# A minibinder for a NIPSNAP domain-containing protein from Sphingomonadales

Target sequence: MDNRPDDQFPRARPRFLRRIAMAYYIRTNVRLKMGGTLGYSEMMEKLVPYMAKQGWKLILGLQPFVGDLTELIHIWEVEEFAHIESALNACYADPDALAILAAMPDYLQNENFQIMVKTSYSG

Starting binder sequence: FLELYRKAMRTLIRLADRNPDRPVPMTAEYDASGAGGPPGSVFPVRDGDLVRVIAIDEDGSASVSVTVPADDEAAIAEVIRELRA

The site on the NIPSNAP protein combined a helical surface, including F81, E85, L88, N89, Y92 and L101, with an exposed strand running from Q109 to I115. The 85-residue binder laid its first helix across this surface, with L2 and R6 beside target Y92, and M9, L12 and I13 around target F113. Its first strand and the following loop formed backbone hydrogen bonds along the target strand.

All structures and binding changes described here were computed, not observed in an experiment. Each design carried one substitution and was compared with its parent, the best design up to that point.

## L2Q

L2Q seemed to leave predicted affinity where it was. Near the start of the binder helix, leucine had rested against target Y92, L101 and A102. Glutamine packed only against A102 but kept the backbone hydrogen bond to Y92, while binder L12 gained a contact with target I115. A neutral polar side chain was apparently tolerable here, and the starting design remained the parent.

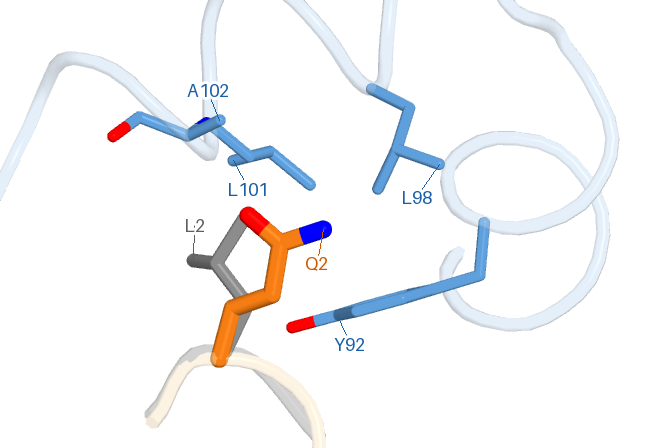
L2Q, with the old side chain in gray, the new one in orange, and target Y92, L98, L101 and A102 in blue. Dashes in these pictures mark polar contacts in a single prediction; some don't hold up in repeat predictions, and the text doesn't count them.

## Y30M

With Y30M in place, the binder was predicted to bind about as well as its parent. In the loop after the first strand, methionine preserved tyrosine's packing against target L108 and N110 and its backbone hydrogen bonds to N110 and E111, and added packing against E111. These interactions did not appear to require a ring. The substitution was not kept.

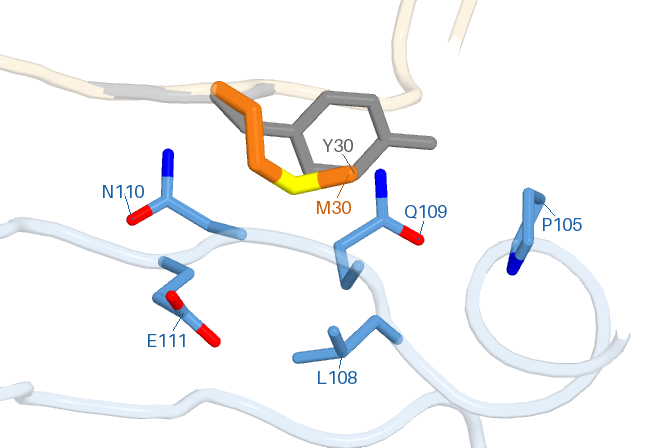
Y30M beside target P105, L108, Q109, N110 and E111.

## M9A

The M9A variant bound less well in the model. Methionine had reached from the middle of the binder helix to target L88 and F113, bridging the helical and strand portions of the site. Alanine only grazed L88, probably leaving a hydrophobic space unfilled, and M9 was retained.

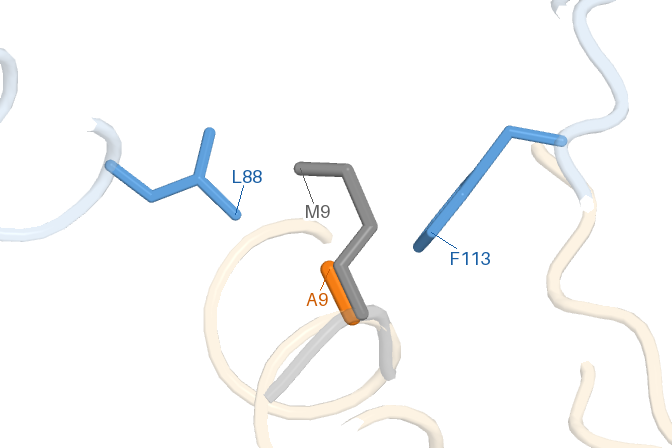
M9A with target L88 and F113.

## L12A

The effect of L12A was to raise predicted affinity. Leucine had packed against target F113, whereas alanine made no lasting contact, and the binder settled into a different pose. The backbone hydrogen bond with target F113 passed from binder A28 to M26, changing the register of the paired strands. Binder L2 reached target L98, and binder R6 gained a backbone hydrogen bond to target Y92. Binder A16 and T27 lost their packing against target F81 and Q114, respectively.

The benefit plausibly came from this rearrangement, since alanine itself offered the target so little. L12A became the parent.

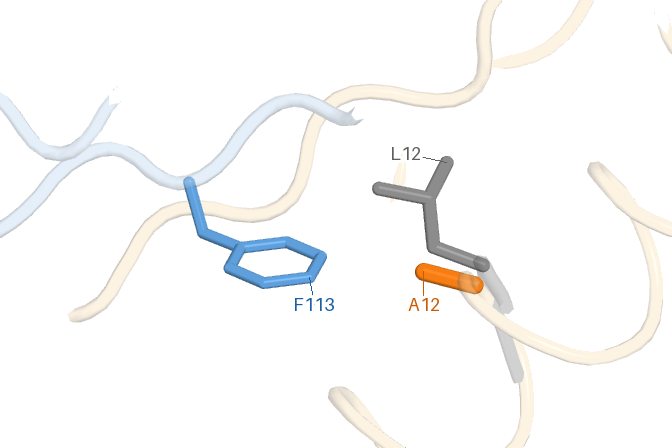
L12A with target F113.

## Y30F

Swapping in Y30F gave a weaker predicted binder. In the new pose, tyrosine lay against target P105, L108, Q109 and N110 and shared a backbone hydrogen bond with Q109. Phenylalanine packed only against L108 and N110, and its backbone bonded to N110 and E111 instead. Removing the hydroxyl may have reseated the loop less favorably, although methionine had done without one in the earlier pose. Y30 stayed.

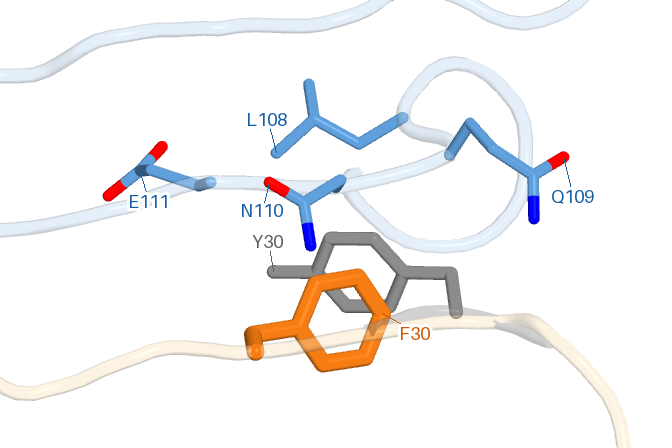
Y30F with target L108, Q109, N110 and E111, the old binder laid onto the new pose.

## M9H

M9H appeared to leave computed affinity unchanged. Histidine touched both target L88 and F113, as methionine had. Taken with the alanine result, this suggested that binder position 9 needed enough bulk to span the two residues but could accept a more polar side chain. The parent kept methionine.

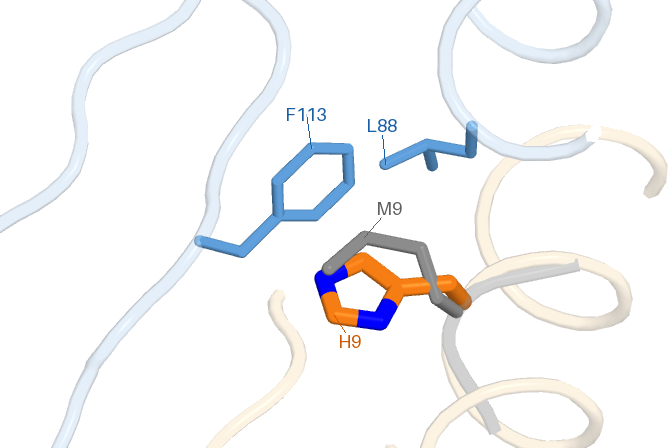
M9H with target L88 and F113.

## M26Q

With M26Q in its first strand, the binder was expected to hold the target less tightly. Methionine had both packed against target F113 and paired with its backbone, whereas glutamine merely brushed F113 and Q114. The pose shifted, binder A28 resumed its original pairing with F113, and the contacts that binder L2 and R6 had gained with L12A disappeared. Although glutamine has the same backbone groups, methionine's nonpolar side chain may have held them in register. The substitution was dropped.

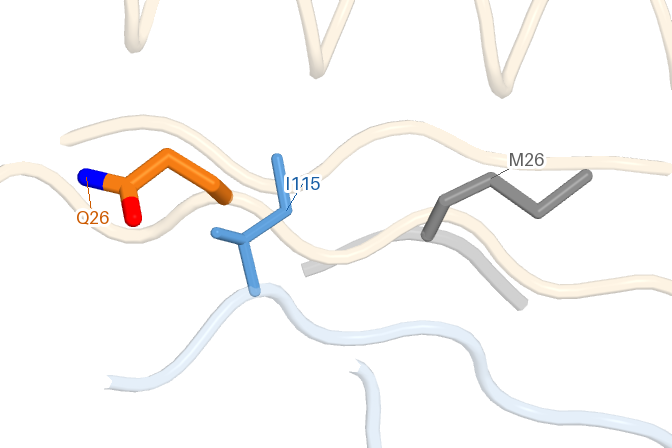
M26Q with target I115, the old binder superimposed on the new pose.

## P20D

The P20D variant was predicted to bind worse. Neither residue made a persistent target contact from this loop between the binder's helix and strand. The pose nevertheless moved, with binder A28 again replacing M26 as the backbone partner of target F113, and binder L2 and R6 giving up their added contacts. Proline restricts backbone geometry, so it may have helped to set the strand's position relative to the helix. P20 was retained.

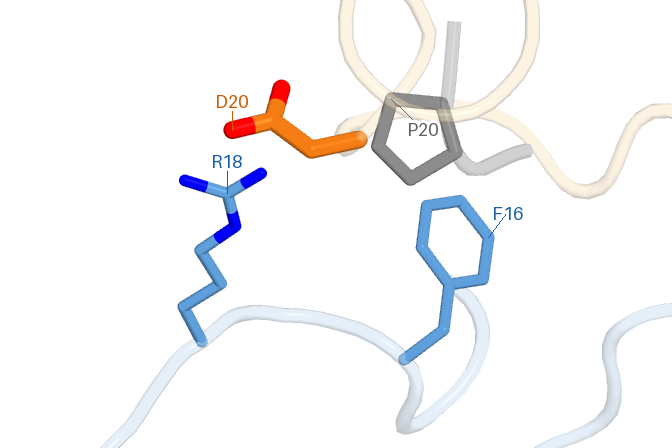
P20D with target F16 and R18.

## A28F

A28F lowered the modelled affinity. In the parent, this strand alanine formed a backbone hydrogen bond with target E111. Phenylalanine preserved the bond and added packing against E111, while binder F1 and Y30 gained contacts with target P105 and E111, respectively. The contacts did not explain the loss, and alanine stayed.

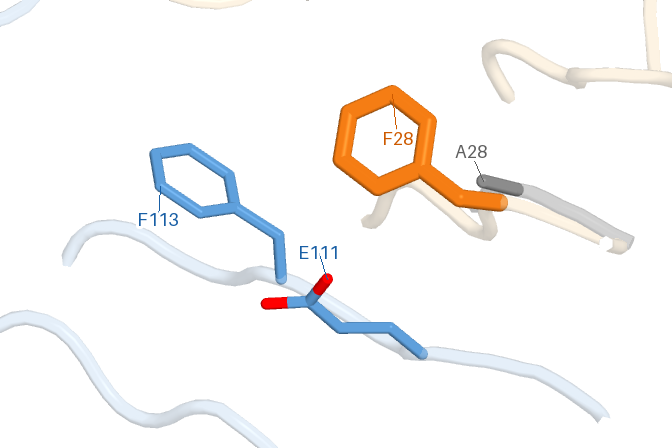
A28F with target E111 and F113.

## R6I

Introducing R6I left the binder far weaker in the prediction. From the binder helix, arginine had hydrogen-bonded to target N89, lain against Y92 and made a backbone hydrogen bond to it. Isoleucine packed against target L88 and Y92 but formed neither bond, and binder L2 also lost its bond to Y92. A new hydrogen bond from binder R10 to target N89 did not compensate. The short, branched side chain seemed unable to support the polar network here and was discarded.

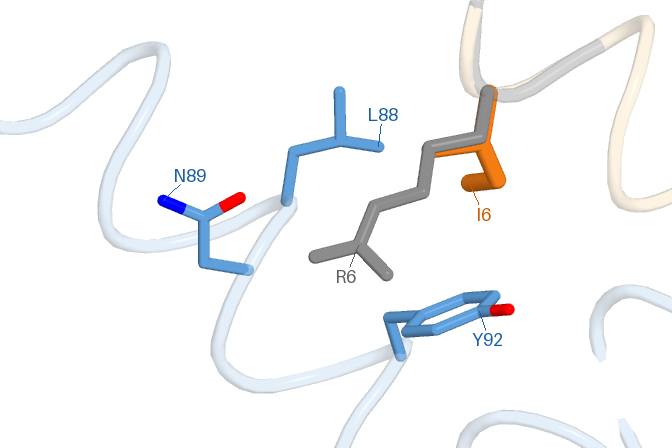
R6I with target L88, N89 and Y92.

## P25E

P25E appeared to leave predicted affinity higher. Proline, in the binder's first strand, had scarcely reached target F113. Glutamate formed a salt bridge with target R27 and packed against N112. Charge pairing was a likely contributor, and removing proline may also have suited the strand backbone. The L12A/P25E design became the parent.

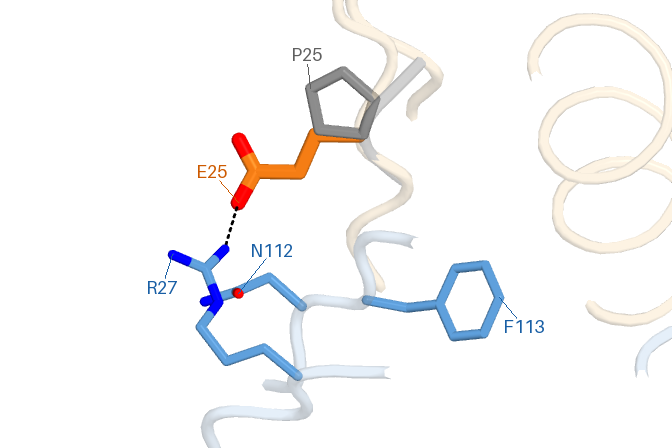
P25E with target R27, N112 and F113.

## D17E

With D17E in place, modelled binding was much the same. At the far end of the binder helix, aspartate and glutamate each rested against target F81. The extra methylene preserved the charge and found no new partner, and the substitution was not carried forward.

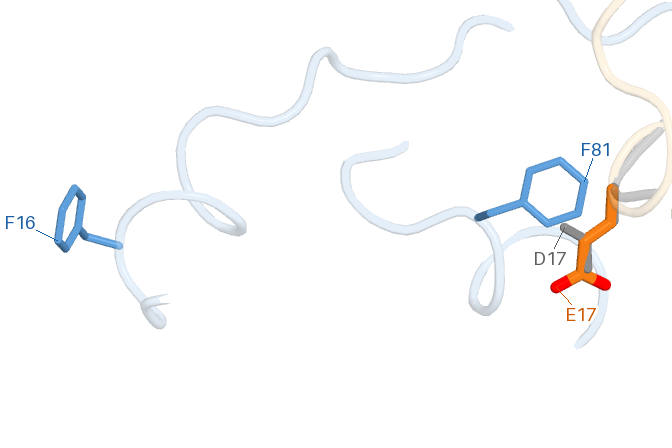
D17E with target F16 and F81.

## L2D

The L2D variant was predicted to bind far worse. Leucine had covered target L98, L101 and A102 and made a backbone hydrogen bond to Y92. Aspartate kept only a glancing contact with A102, and binder R6 lost its hydrogen bonds to target N89 and Y92 as well. Since neutral glutamine had been tolerated, albeit in the starting pose, the likely difficulty was placing a short, charged side chain against a nonpolar patch. L2 stayed.

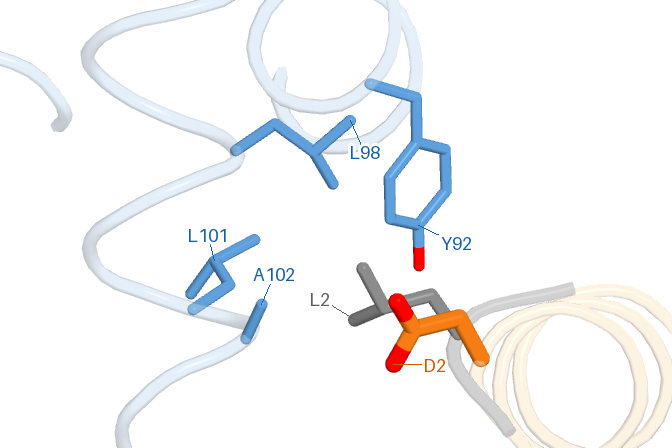
L2D with target Y92, L98, L101 and A102.

## R10Y

The computed effect of R10Y was a fall in affinity. Arginine had packed against target E85 from the binder helix. Tyrosine kept that contact, reached target L88 and hydrogen-bonded to both the backbone and side chain of N89, but binder R6 lost its backbone bond to target Y92. That loss, or the removal of a positive charge near E85, may have outweighed the additions. The parent was unchanged.

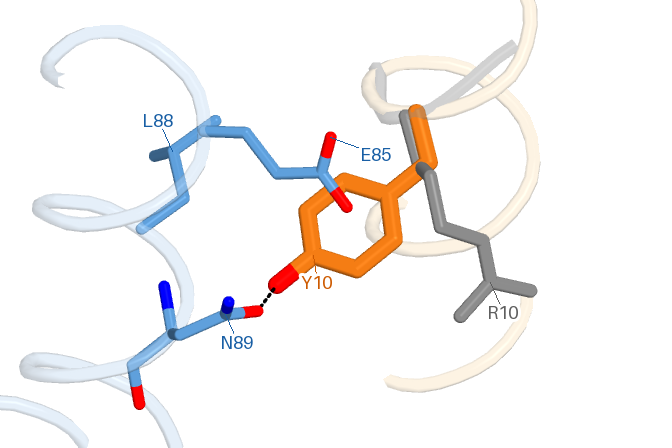
R10Y with target E85, L88 and N89.

## R6F

Swapping in R6F produced a weaker binder in the model. Phenylalanine packed broadly against target L88, C91, Y92, L98 and L101. As with isoleucine, however, arginine's hydrogen bonds to N89 and Y92 vanished, along with the bond from binder L2 to Y92. Both replacements suggested that hydrophobic packing was a poor exchange for these polar interactions, and R6 was kept.

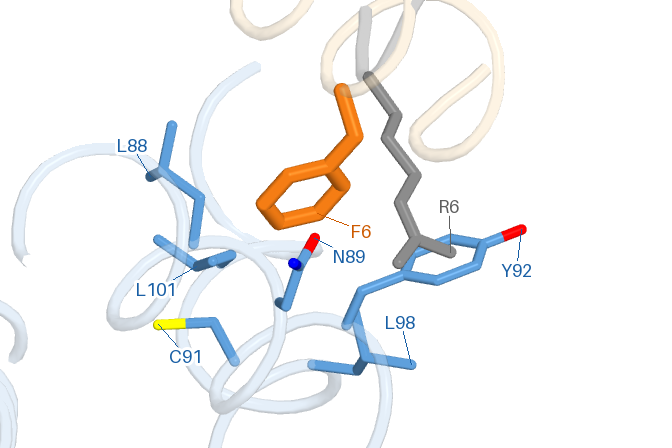
R6F with target L88, N89, C91, Y92, L98 and L101.

## D17R

D17R seemed to make little difference to predicted affinity. Arginine lay against target F81 just as aspartate had, and binder E25 gained a hydrogen bond to target N112. With both acids and a base performing alike, charge appeared unimportant at this end of the helix. The parent retained D17.

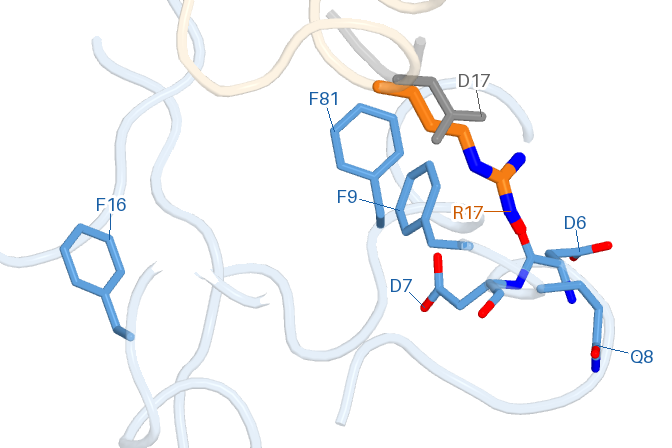
D17R with target D6, D7, Q8, F9, F16 and F81.

## A12F

With A12F in place, the binder was predicted to bind better. Where alanine had made no stable contact, phenylalanine extended from the helix to target F113, Q114 and I115. Binder E25 and M26 gained hydrogen bonds to target N112, and E25 also packed against Q114. In exchange, E25 lost its salt bridge with target R27, and binder I13 lost contact with target F113 and I115.

Both shrinking the original leucine and enlarging the resulting alanine had thus helped, so size alone could not explain position 12. Removing leucine may have allowed a new pose, in which a flat ring fitted against the target strand. This design became the parent.

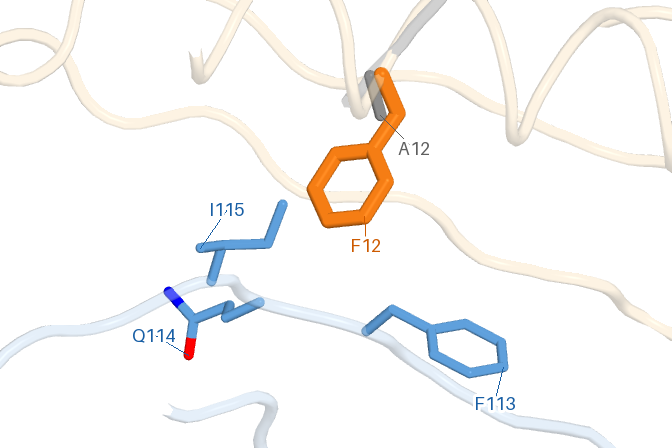
A12F with target F113, Q114 and I115.

## E3D

The E3D variant bound about as well as its parent in the calculation. Neither glutamate nor aspartate engaged the target consistently from this position early in the binder helix, so shortening the side chain presumably left the interface undisturbed. The substitution was not adopted.

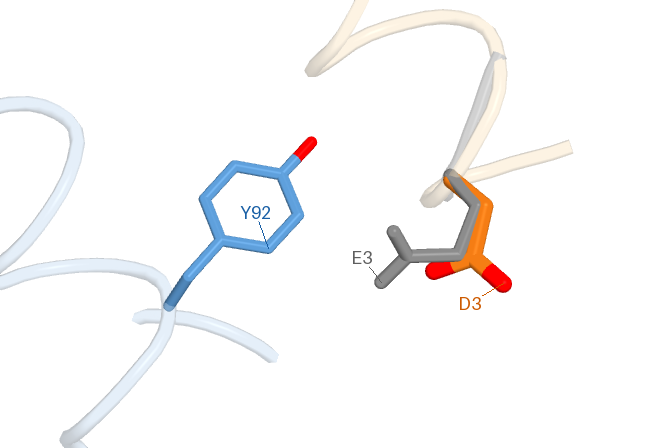
E3D with target Y92.

## The L12F/P25E design

The best design overall came from L12A, P25E and A12F in succession, and so differed from the starting sequence by L12F/P25E. It was predicted to bind far better than the starting design, and its interface was modelled with confidence.

Final binder sequence: FLELYRKAMRTFIRLADRNPDRPVEMTAEYDASGAGGPPGSVFPVRDGDLVRVIAIDEDGSASVSVTVPADDEAAIAEVIRELRA

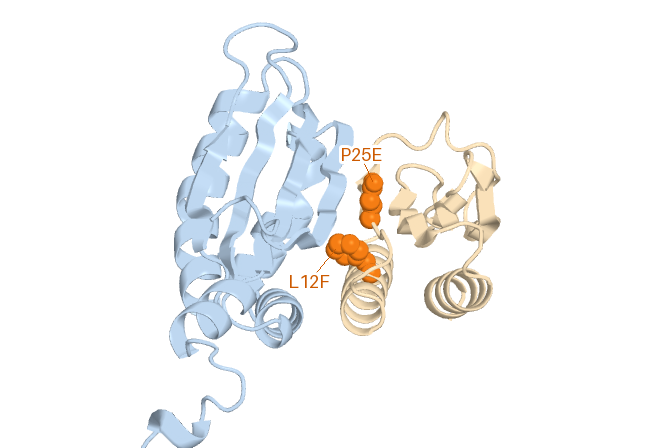
The whole final complex, with the target in pale blue, the binder in pale orange, and the side chains of binder F12 and E25 as orange spheres.

## What the predictions favored

Along the binder helix, the predictions favored nonpolar packing alongside specific polar contacts. Leucine at position 2 covered target L98, L101 and A102, and arginine at position 6 bonded to target N89 and Y92. Position 9 needed enough reach for target L88 and F113, which methionine or histidine supplied. Phenylalanine was the best residue tried at position 12, lying over target F113 to I115. Binder Y5 bonded to target E111, binder I13 packed against target F81, I84 and E85, and binder R14 formed a salt bridge with E85, although these positions were never varied.

Along the target strand, the favored register paired binder M26 with target F113, binder A28 with target E111, and binder Y30 with target Q109. The preferred side chains were glutamate at 25, methionine at 26, a small alanine at 28 and tyrosine at 30, with proline at 20 in the preceding loop. Binder positions 3 and 17 were indifferent to the substitutions tried.

The changes to avoid in the binder were, above all, aspartate at 2 and hydrophobic replacement of R6, especially by isoleucine. The predictions also disfavored alanine at 9, tyrosine at 10, aspartate at 20, glutamine at 26 and phenylalanine at 28 or 30. Added packing did not reliably help, and no design that gave up a hydrogen bond to target Y92 matched its parent's predicted affinity.